# Varying a nanobody against a DUF2218 domain-containing protein

Target, a DUF2218 domain-containing protein from Alphaproteobacteria: MAKTIAVVPTESGWKYVQQLCKHWAHKLEVDLGDQKGVVKFAEATAVMTSDAKALTVEIEASSADVLERMKAVVSSHLDRFAFREAPLPFEWKAA

Starting nanobody, numbered sequentially along its chain: QVQLQESGGGLVQPGGSLRLSCAASGFDFDVLHESWVRQAPGEGREWVSSIIDGTGEKFYAKSVKGRFTIARDNVKNTLYLLMDSLKSDDTAVYYCAKLYESGYYLYISWGQGTQVTVSS

Predicted starting complex, target first:
Amino acid sequence: MAKTIAVVPTESGWKYVQQLCKHWAHKLEVDLGDQKGVVKFAEATAVMTSDAKALTVEIEASSADVLERMKAVVSSHLDRFAFREAPLPFEWKAA
Amino acid sequence: QVQLQESGGGLVQPGGSLRLSCAASGFDFDVLHESWVRQAPGEGREWVSSIIDGTGEKFYAKSVKGRFTIARDNVKNTLYLLMDSLKSDDTAVYYCAKLYESGYYLYISWGQGTQVTVSS
């Protein structure tokens, strides 16, 4: 199991979480709650939480190789929803 | 593969109205957002408006806000741009664009463009 976290400064994090979760809801298991979205992939889970100042993204994956791919997948999709302020400053740290 | 075809452009007087259409064909199940972008002669491309798939949230450039309306007909798989109160500065080729996902890779398809000319 490999895990990482990024805390992204943005005031629009909740908007991006909703947009991304609704985008994937037709093909992935998605749990969208208040200020929180959980997306389950085959070999990874992304947990996104937001508040007024930041979007926090946590990814746990079955291996380091899967984790690296999923960091790229999640960040690229969030950047596209955040087109008005992209690129978002993802600084991934071991968790 | 997604194919996009714009229509509805033309010559119009200042203050007039036009409705642009962008019909999509092919399989495009995983759309993130759809946009209108315009290019005036000798200029770079300028973003005009976007609509987010799923949420339906709409965004407009300052230069068109209050005059243009973006809309989507999911049954016809068609994107619209309703343009009111047209000015000479709106003269451009208008392109539709669709941002979509296949295999978690992101792609953008563009239409061929439709000319809008606002002239006295």

All structures and effects on binding described here are computed predictions, not laboratory measurements.

## 1. L106Q

L106Q is predicted to fall far short of the starting design, which remains the incumbent. In the binder's CDR3 loop, L106 rests against the target's helical residues S76, H77 and R80. With glutamine there, the nanobody cannot be placed reliably on the target. A polar amide may be a poor substitute for leucine's hydrophobic surface.

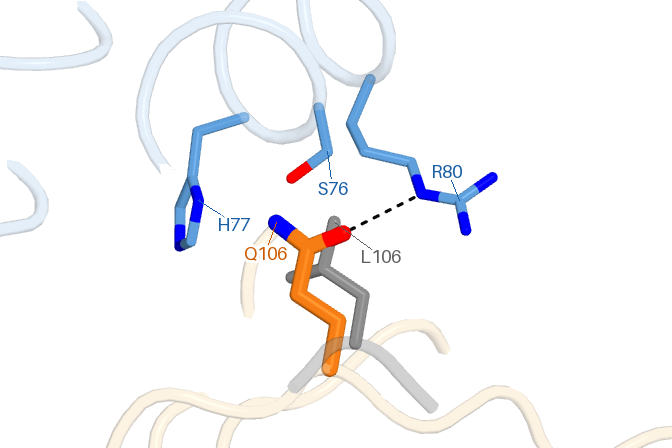
L106Q beside target S76, H77 and R80, with the old side chain gray, the new one orange and target residues blue. These views use one predicted model apiece and draw its polar contacts as dashes; the text follows the consensus of the predictions, so the two can differ.

## 2. L99D

If L99D is made, the nanobody is expected to bind better. L99, in CDR3, only leans on target R80, whereas aspartate keeps that contact and adds a salt bridge. Pairing with the arginine's positive charge plausibly explains the gain, perhaps helped by new contacts from binder L32 to target R80 and binder H33 to target F83. This variant becomes the incumbent.

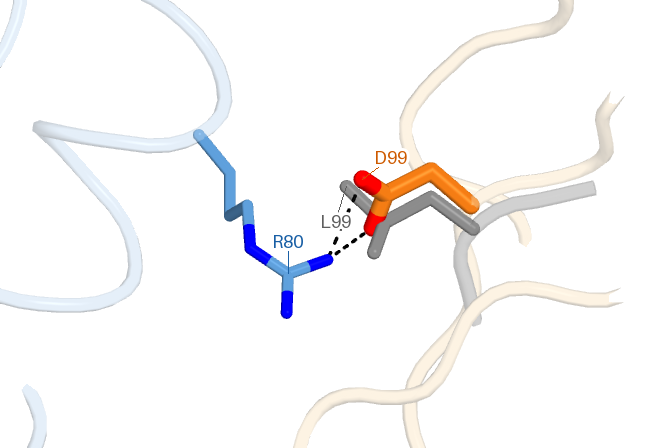
L99D beside target R80.

## 3. E57D+Y104F

The E57D+Y104F variant is predicted to bind more strongly than the incumbent, and both substitutions are kept. In CDR2, the shorter D57 retains the salt bridge to target K15 and the hydrogen bond to Q19, but stops packing against K15.

In CDR3, Y104 lies against target W24, F41 and V73, and F104 also reaches L28, as tyrosine does in the starting design. Removing a hydroxyl should suit this hydrophobic patch, although neither substitution can be credited alone.

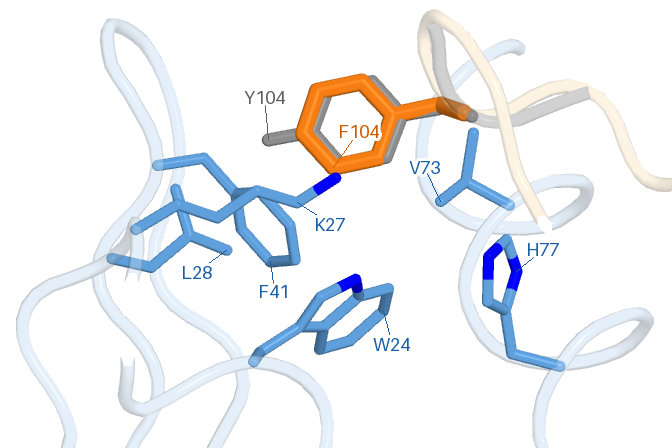
Y104F among target W24, L28, F41 and V73.

## 4. S50V+G54V+D99N

With S50V+G54V+D99N in place, predicted binding rises, and all three pass into the incumbent. In CDR2, V50 keeps serine's contact with target F83 through a more hydrophobic side chain. G54 only grazes target K22, while V54 settles against K22 and H23. N99 stays against target R80, trading the salt bridge for a hydrogen bond.

Binder H33 shifts its packing from target F83 to R80, and target Q19 loses its contact with binder T55 and its hydrogen bond with D57. Added nonpolar contact may outweigh the polar losses, but the individual effects cannot be separated.

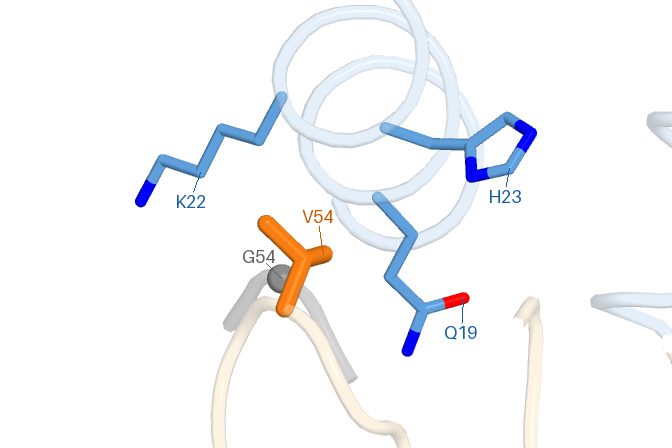
G54V beside target Q19, K22 and H23.

## 5. L106S

L106S, compared with the incumbent, is predicted to reduce affinity sharply and is discarded. Serine still touches target H77, but replaces leucine's packing against S76 and R80 with hydrogen bonds. New hydrogen bonds need not be a gain, since they displace bonds to water. Here they apparently cannot repay the loss of hydrophobic bulk.

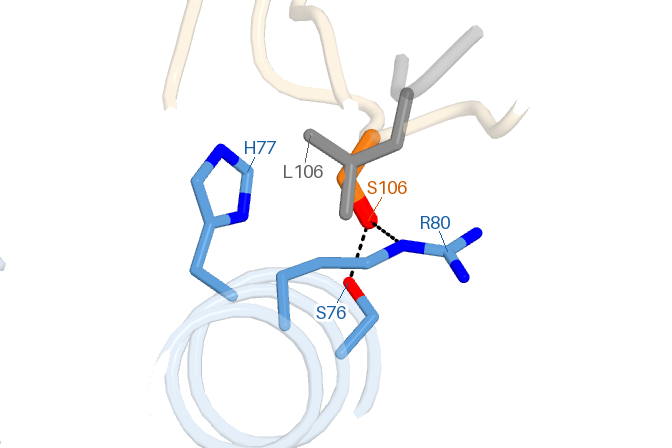
L106S beside target S76, H77 and R80.

## 6. L32F+H33E+V50S

When you put L32F+H33E+V50S into the binder, predicted affinity falls steeply, so the incumbent stays. In its CDR1, L32 contacts target H23, R80 and F81, and H33 lies against R80 and hydrogen-bonds to its backbone. Binder V50 meets target F83. The variant changes size, charge and polarity together and yields no trustworthy complex, so the loss cannot be traced to particular contacts.

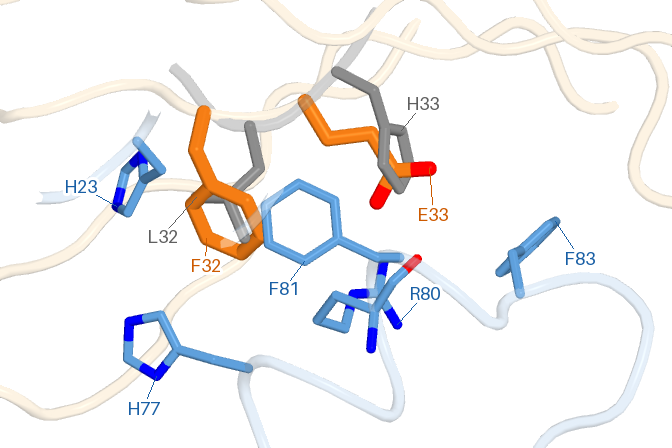
L32F+H33E with target H23, H77, R80, F81 and F83.

## 7. E101H+F104V+I108W

The set E101H+F104V+I108W is predicted to underperform the incumbent by a wide margin and is dropped. Binder E101 hydrogen-bonds to target H23, W24 and H77 and forms a salt bridge with K27. Binder F104 covers the hydrophobic patch, and I108 touches target R80.

No dependable binding geometry emerges for the variant. Losing the negative charge at 101, shrinking 104 or enlarging 108 could each contribute.

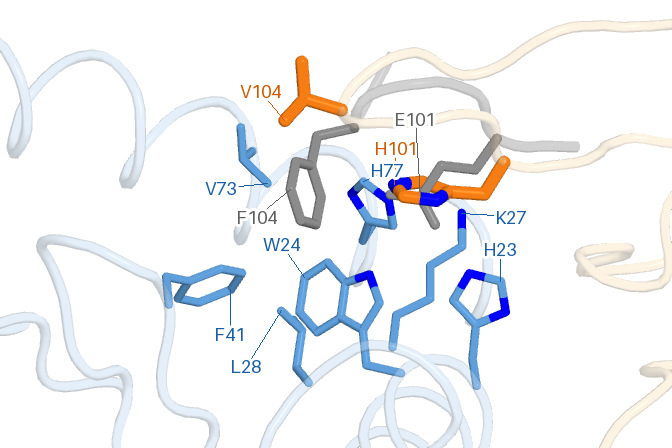
E101H+F104V with target H23, W24, K27, L28, F41, V73 and H77.

## 8. V31T+H33E+V50S

If V31T+H33E+V50S is introduced, the nanobody is expected to bind worse, so none is retained. Binder position 31 still only brushes target H23, and position 50 still meets F83. E33 gains a salt bridge to target R80 and touches F83, but gives up histidine's packing against R80 and the hydrogen bond to its backbone. Binder L106 also loses contact with R80. The new charge pair seems insufficient to offset the other changes.

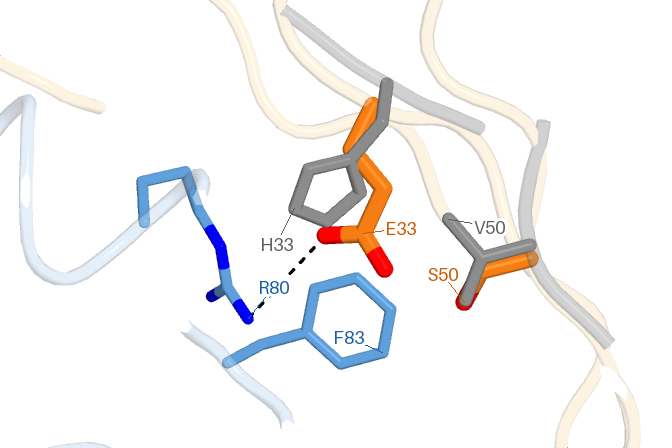
H33E+V50S beside target R80 and F83.

## 9. F104I

The F104I variant is predicted to show weaker binding than the incumbent, which keeps F104. Phenylalanine spans target W24, L28, F41 and V73, whereas isoleucine reaches only V73. Binder H33 also stops packing against target R80. Hydrophobicity alone appears inadequate here: the patch seems to need the reach and flat face of a ring.

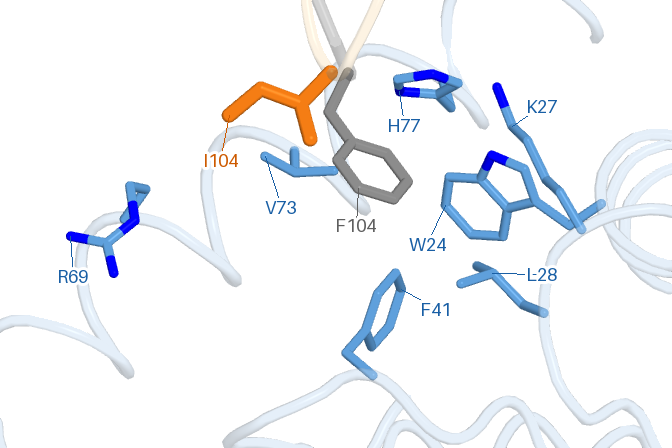
F104I with target residues including W24, L28, F41 and V73.

## 10. L32F+D57E

With L32F+D57E in place, modelled binding falls, and the pair is set aside. F32 keeps leucine's contacts with target H23, R80 and F81 and adds H77. The incumbent's D57 now only skims target Q19, while E57 lies against K15 and forms a salt bridge with it.

Nearby packing rearranges: target F83 gains binder H33 and I52 but loses W47, and H33 stops packing against target R80. The contacts do not clearly explain the decline, though the larger ring may disturb its neighbors' fit.

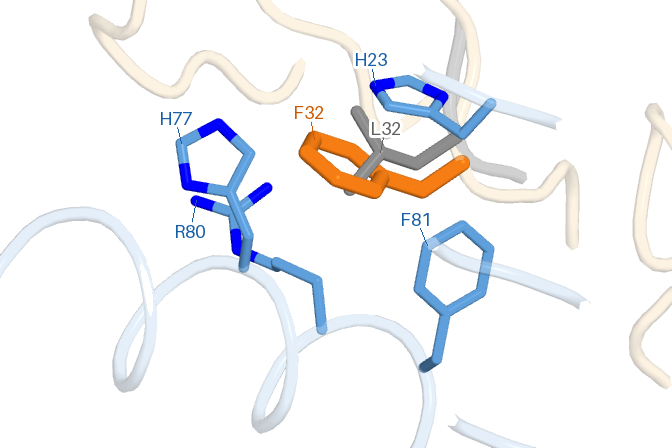
L32F among target H23, H77, R80 and F81.

## 11. V31T+H33M+L106Y

Relative to the incumbent, V31T+H33M+L106Y is predicted to reduce affinity greatly and is not adopted. Binder T31 remains peripheral. M33 rests against target R80 and F81 but lacks histidine's hydrogen bond to the R80 backbone. Y106 touches and hydrogen-bonds to target R80 while abandoning S76 and H77. Binder I52 and N99 also lose packing against target Q19 and R80, respectively. The changes at 33 and 106 are both plausible causes.

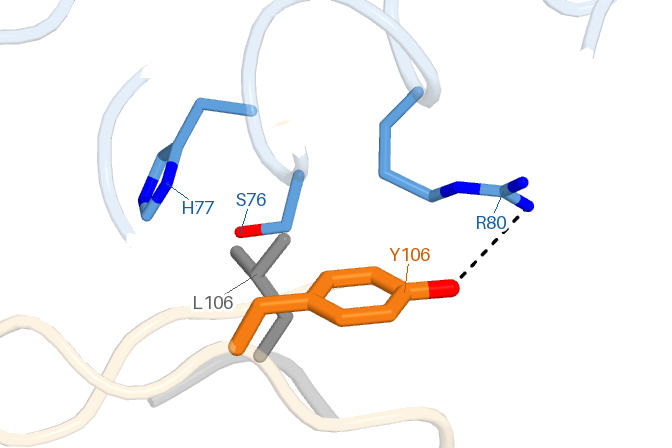
L106Y beside target S76, H77 and R80.

## 12. V50Y+N99W

When you put V50Y+N99W into the binder, computed affinity falls, and the incumbent stands. Y50 contacts target F83, as valine already does. W99 stays against target R80 but loses asparagine's hydrogen bond. Although binder T55 and D57 regain their interactions with target Q19, neither large ring finds a new partner, suggesting that extra bulk offers little here.

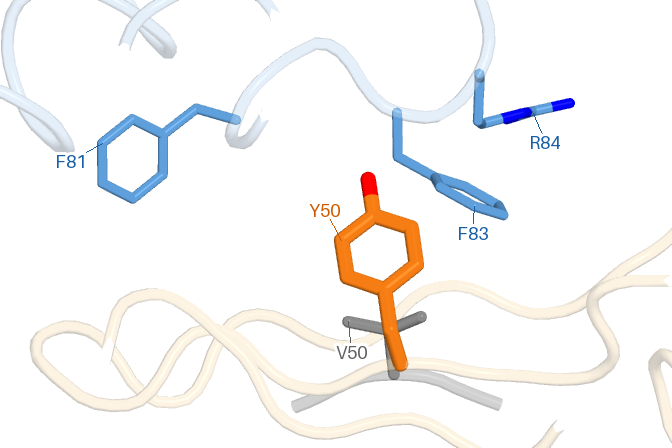
V50Y beside target F81, F83 and R84.

## 13. V31I

V31I roughly matches the incumbent in predicted binding and is not carried forward. Valine and isoleucine alike make only glancing contact with target H23. This CDR1 side chain sits at the margin of the interface, where one more carbon probably has nothing to engage.

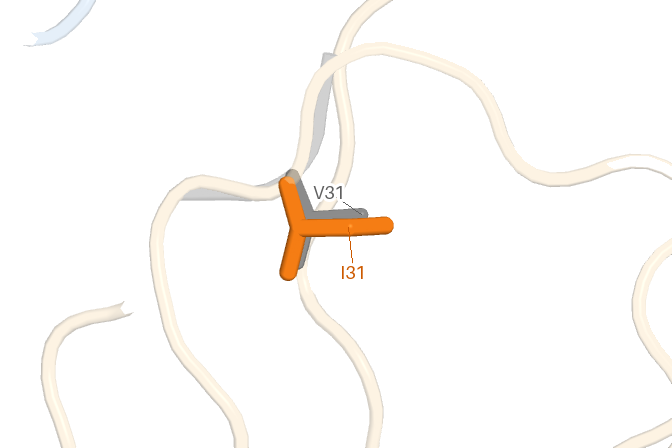
V31I, with no target residue near enough to be drawn.

## 14. Y107W

If Y107W is made, the nanobody is expected to bind about equally well, so Y107 stays. This CDR3 tyrosine scarcely meets target R80, and W107 forms a backbone hydrogen bond with it. The larger ring adds no packing, which may explain why so little changes.

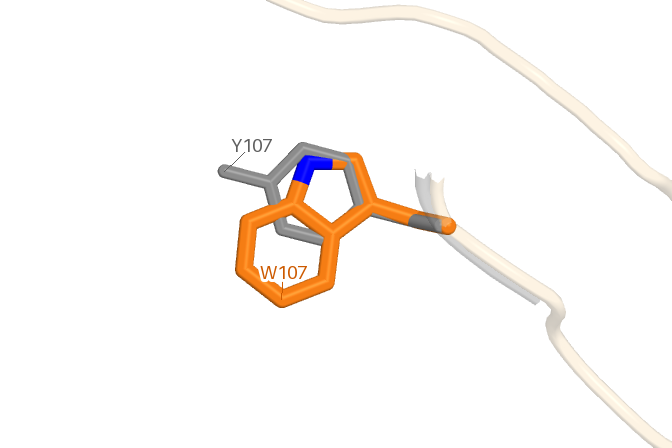
Y107W, with no target residue close enough to appear.

## 15. V50S+N99E+L106Y

The V50S+N99E+L106Y variant is predicted to bind far more weakly than the incumbent and is discarded. S50 still touches target F83. E99 exchanges asparagine's packing and hydrogen bond for a salt bridge with target R80. Y106 holds on to R80 but again loses target S76 and H77. That recurring loss casts suspicion on L106Y, although it is never tested alone.

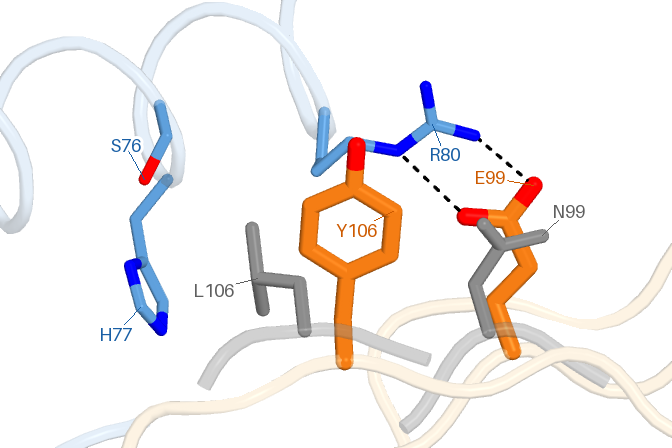
N99E+L106Y with target S76, H77 and R80.

## 16. L32Y+L106D

With L32Y+L106D in place, predicted binding drops steeply, leaving the incumbent unchanged. The two binder leucines together cover target H23, S76, H77, R80 and F81, and without them no reliable complex is obtained. Tyrosine may crowd position 32, while aspartate may be costly to bury at 106, even near an arginine.

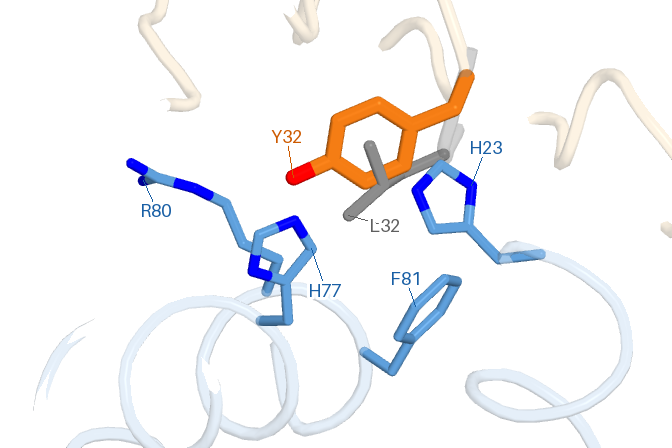
L32Y among target H23, H77, R80 and F81.

## The final design

The best design is variant 4, which carries S50V+G54V+E57D+L99N+Y104F relative to the start. It is predicted to bind far better than the starting nanobody, and its interface is modelled with confidence.

Final sequence: QVQLQESGGGLVQPGGSLRLSCAASGFDFDVLHESWVRQAPGEGREWVSVIIDVTGDKFYAKSVKGRFTIARDNVKNTLYLLMDSLKSDDTAVYYCAKNYESGFYLYISWGQGTQVTVSS

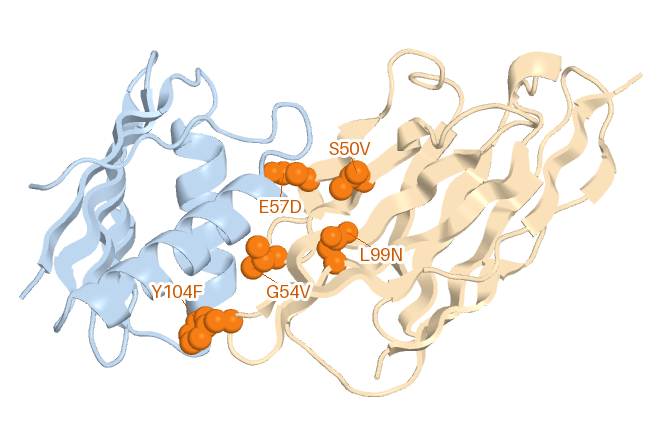
The whole final complex, with the target pale blue, the binder pale orange and side chains that differ from the start as orange spheres.

## What this target wants from a binder

The predictions favor well-fitted hydrophobic side chains in CDR3. Binder position 104 suits phenylalanine, which spans target W24, L28, F41 and V73 where isoleucine cannot. Position 106 suits leucine, lying across target S76, H77 and R80, and every variant that replaces it is predicted to bind far worse.

Around target R80, the predictions favor a compact polar residue at binder position 99. Aspartate improves on leucine, and asparagine serves in the best design, though the two are never compared alone. The favored designs also keep binder L32 for packing, H33 for its bond to the R80 backbone, and E101 for its polar network with target H23, W24, K27 and H77. Evidence for these three comes only from combined substitutions.

In CDR2, the favored combination places small hydrophobic residues against the target: V50 on F83, and V54 on K22 and H23. The conservative changes V31I and Y107W at the binder's margin make little difference.

The predictions argue against polar replacements for L106, removing the ring at 104 and, less directly, large aromatics at 32, 50, 99 or 106. They generally favor preserving close packing over trading it for another hydrogen bond or salt bridge.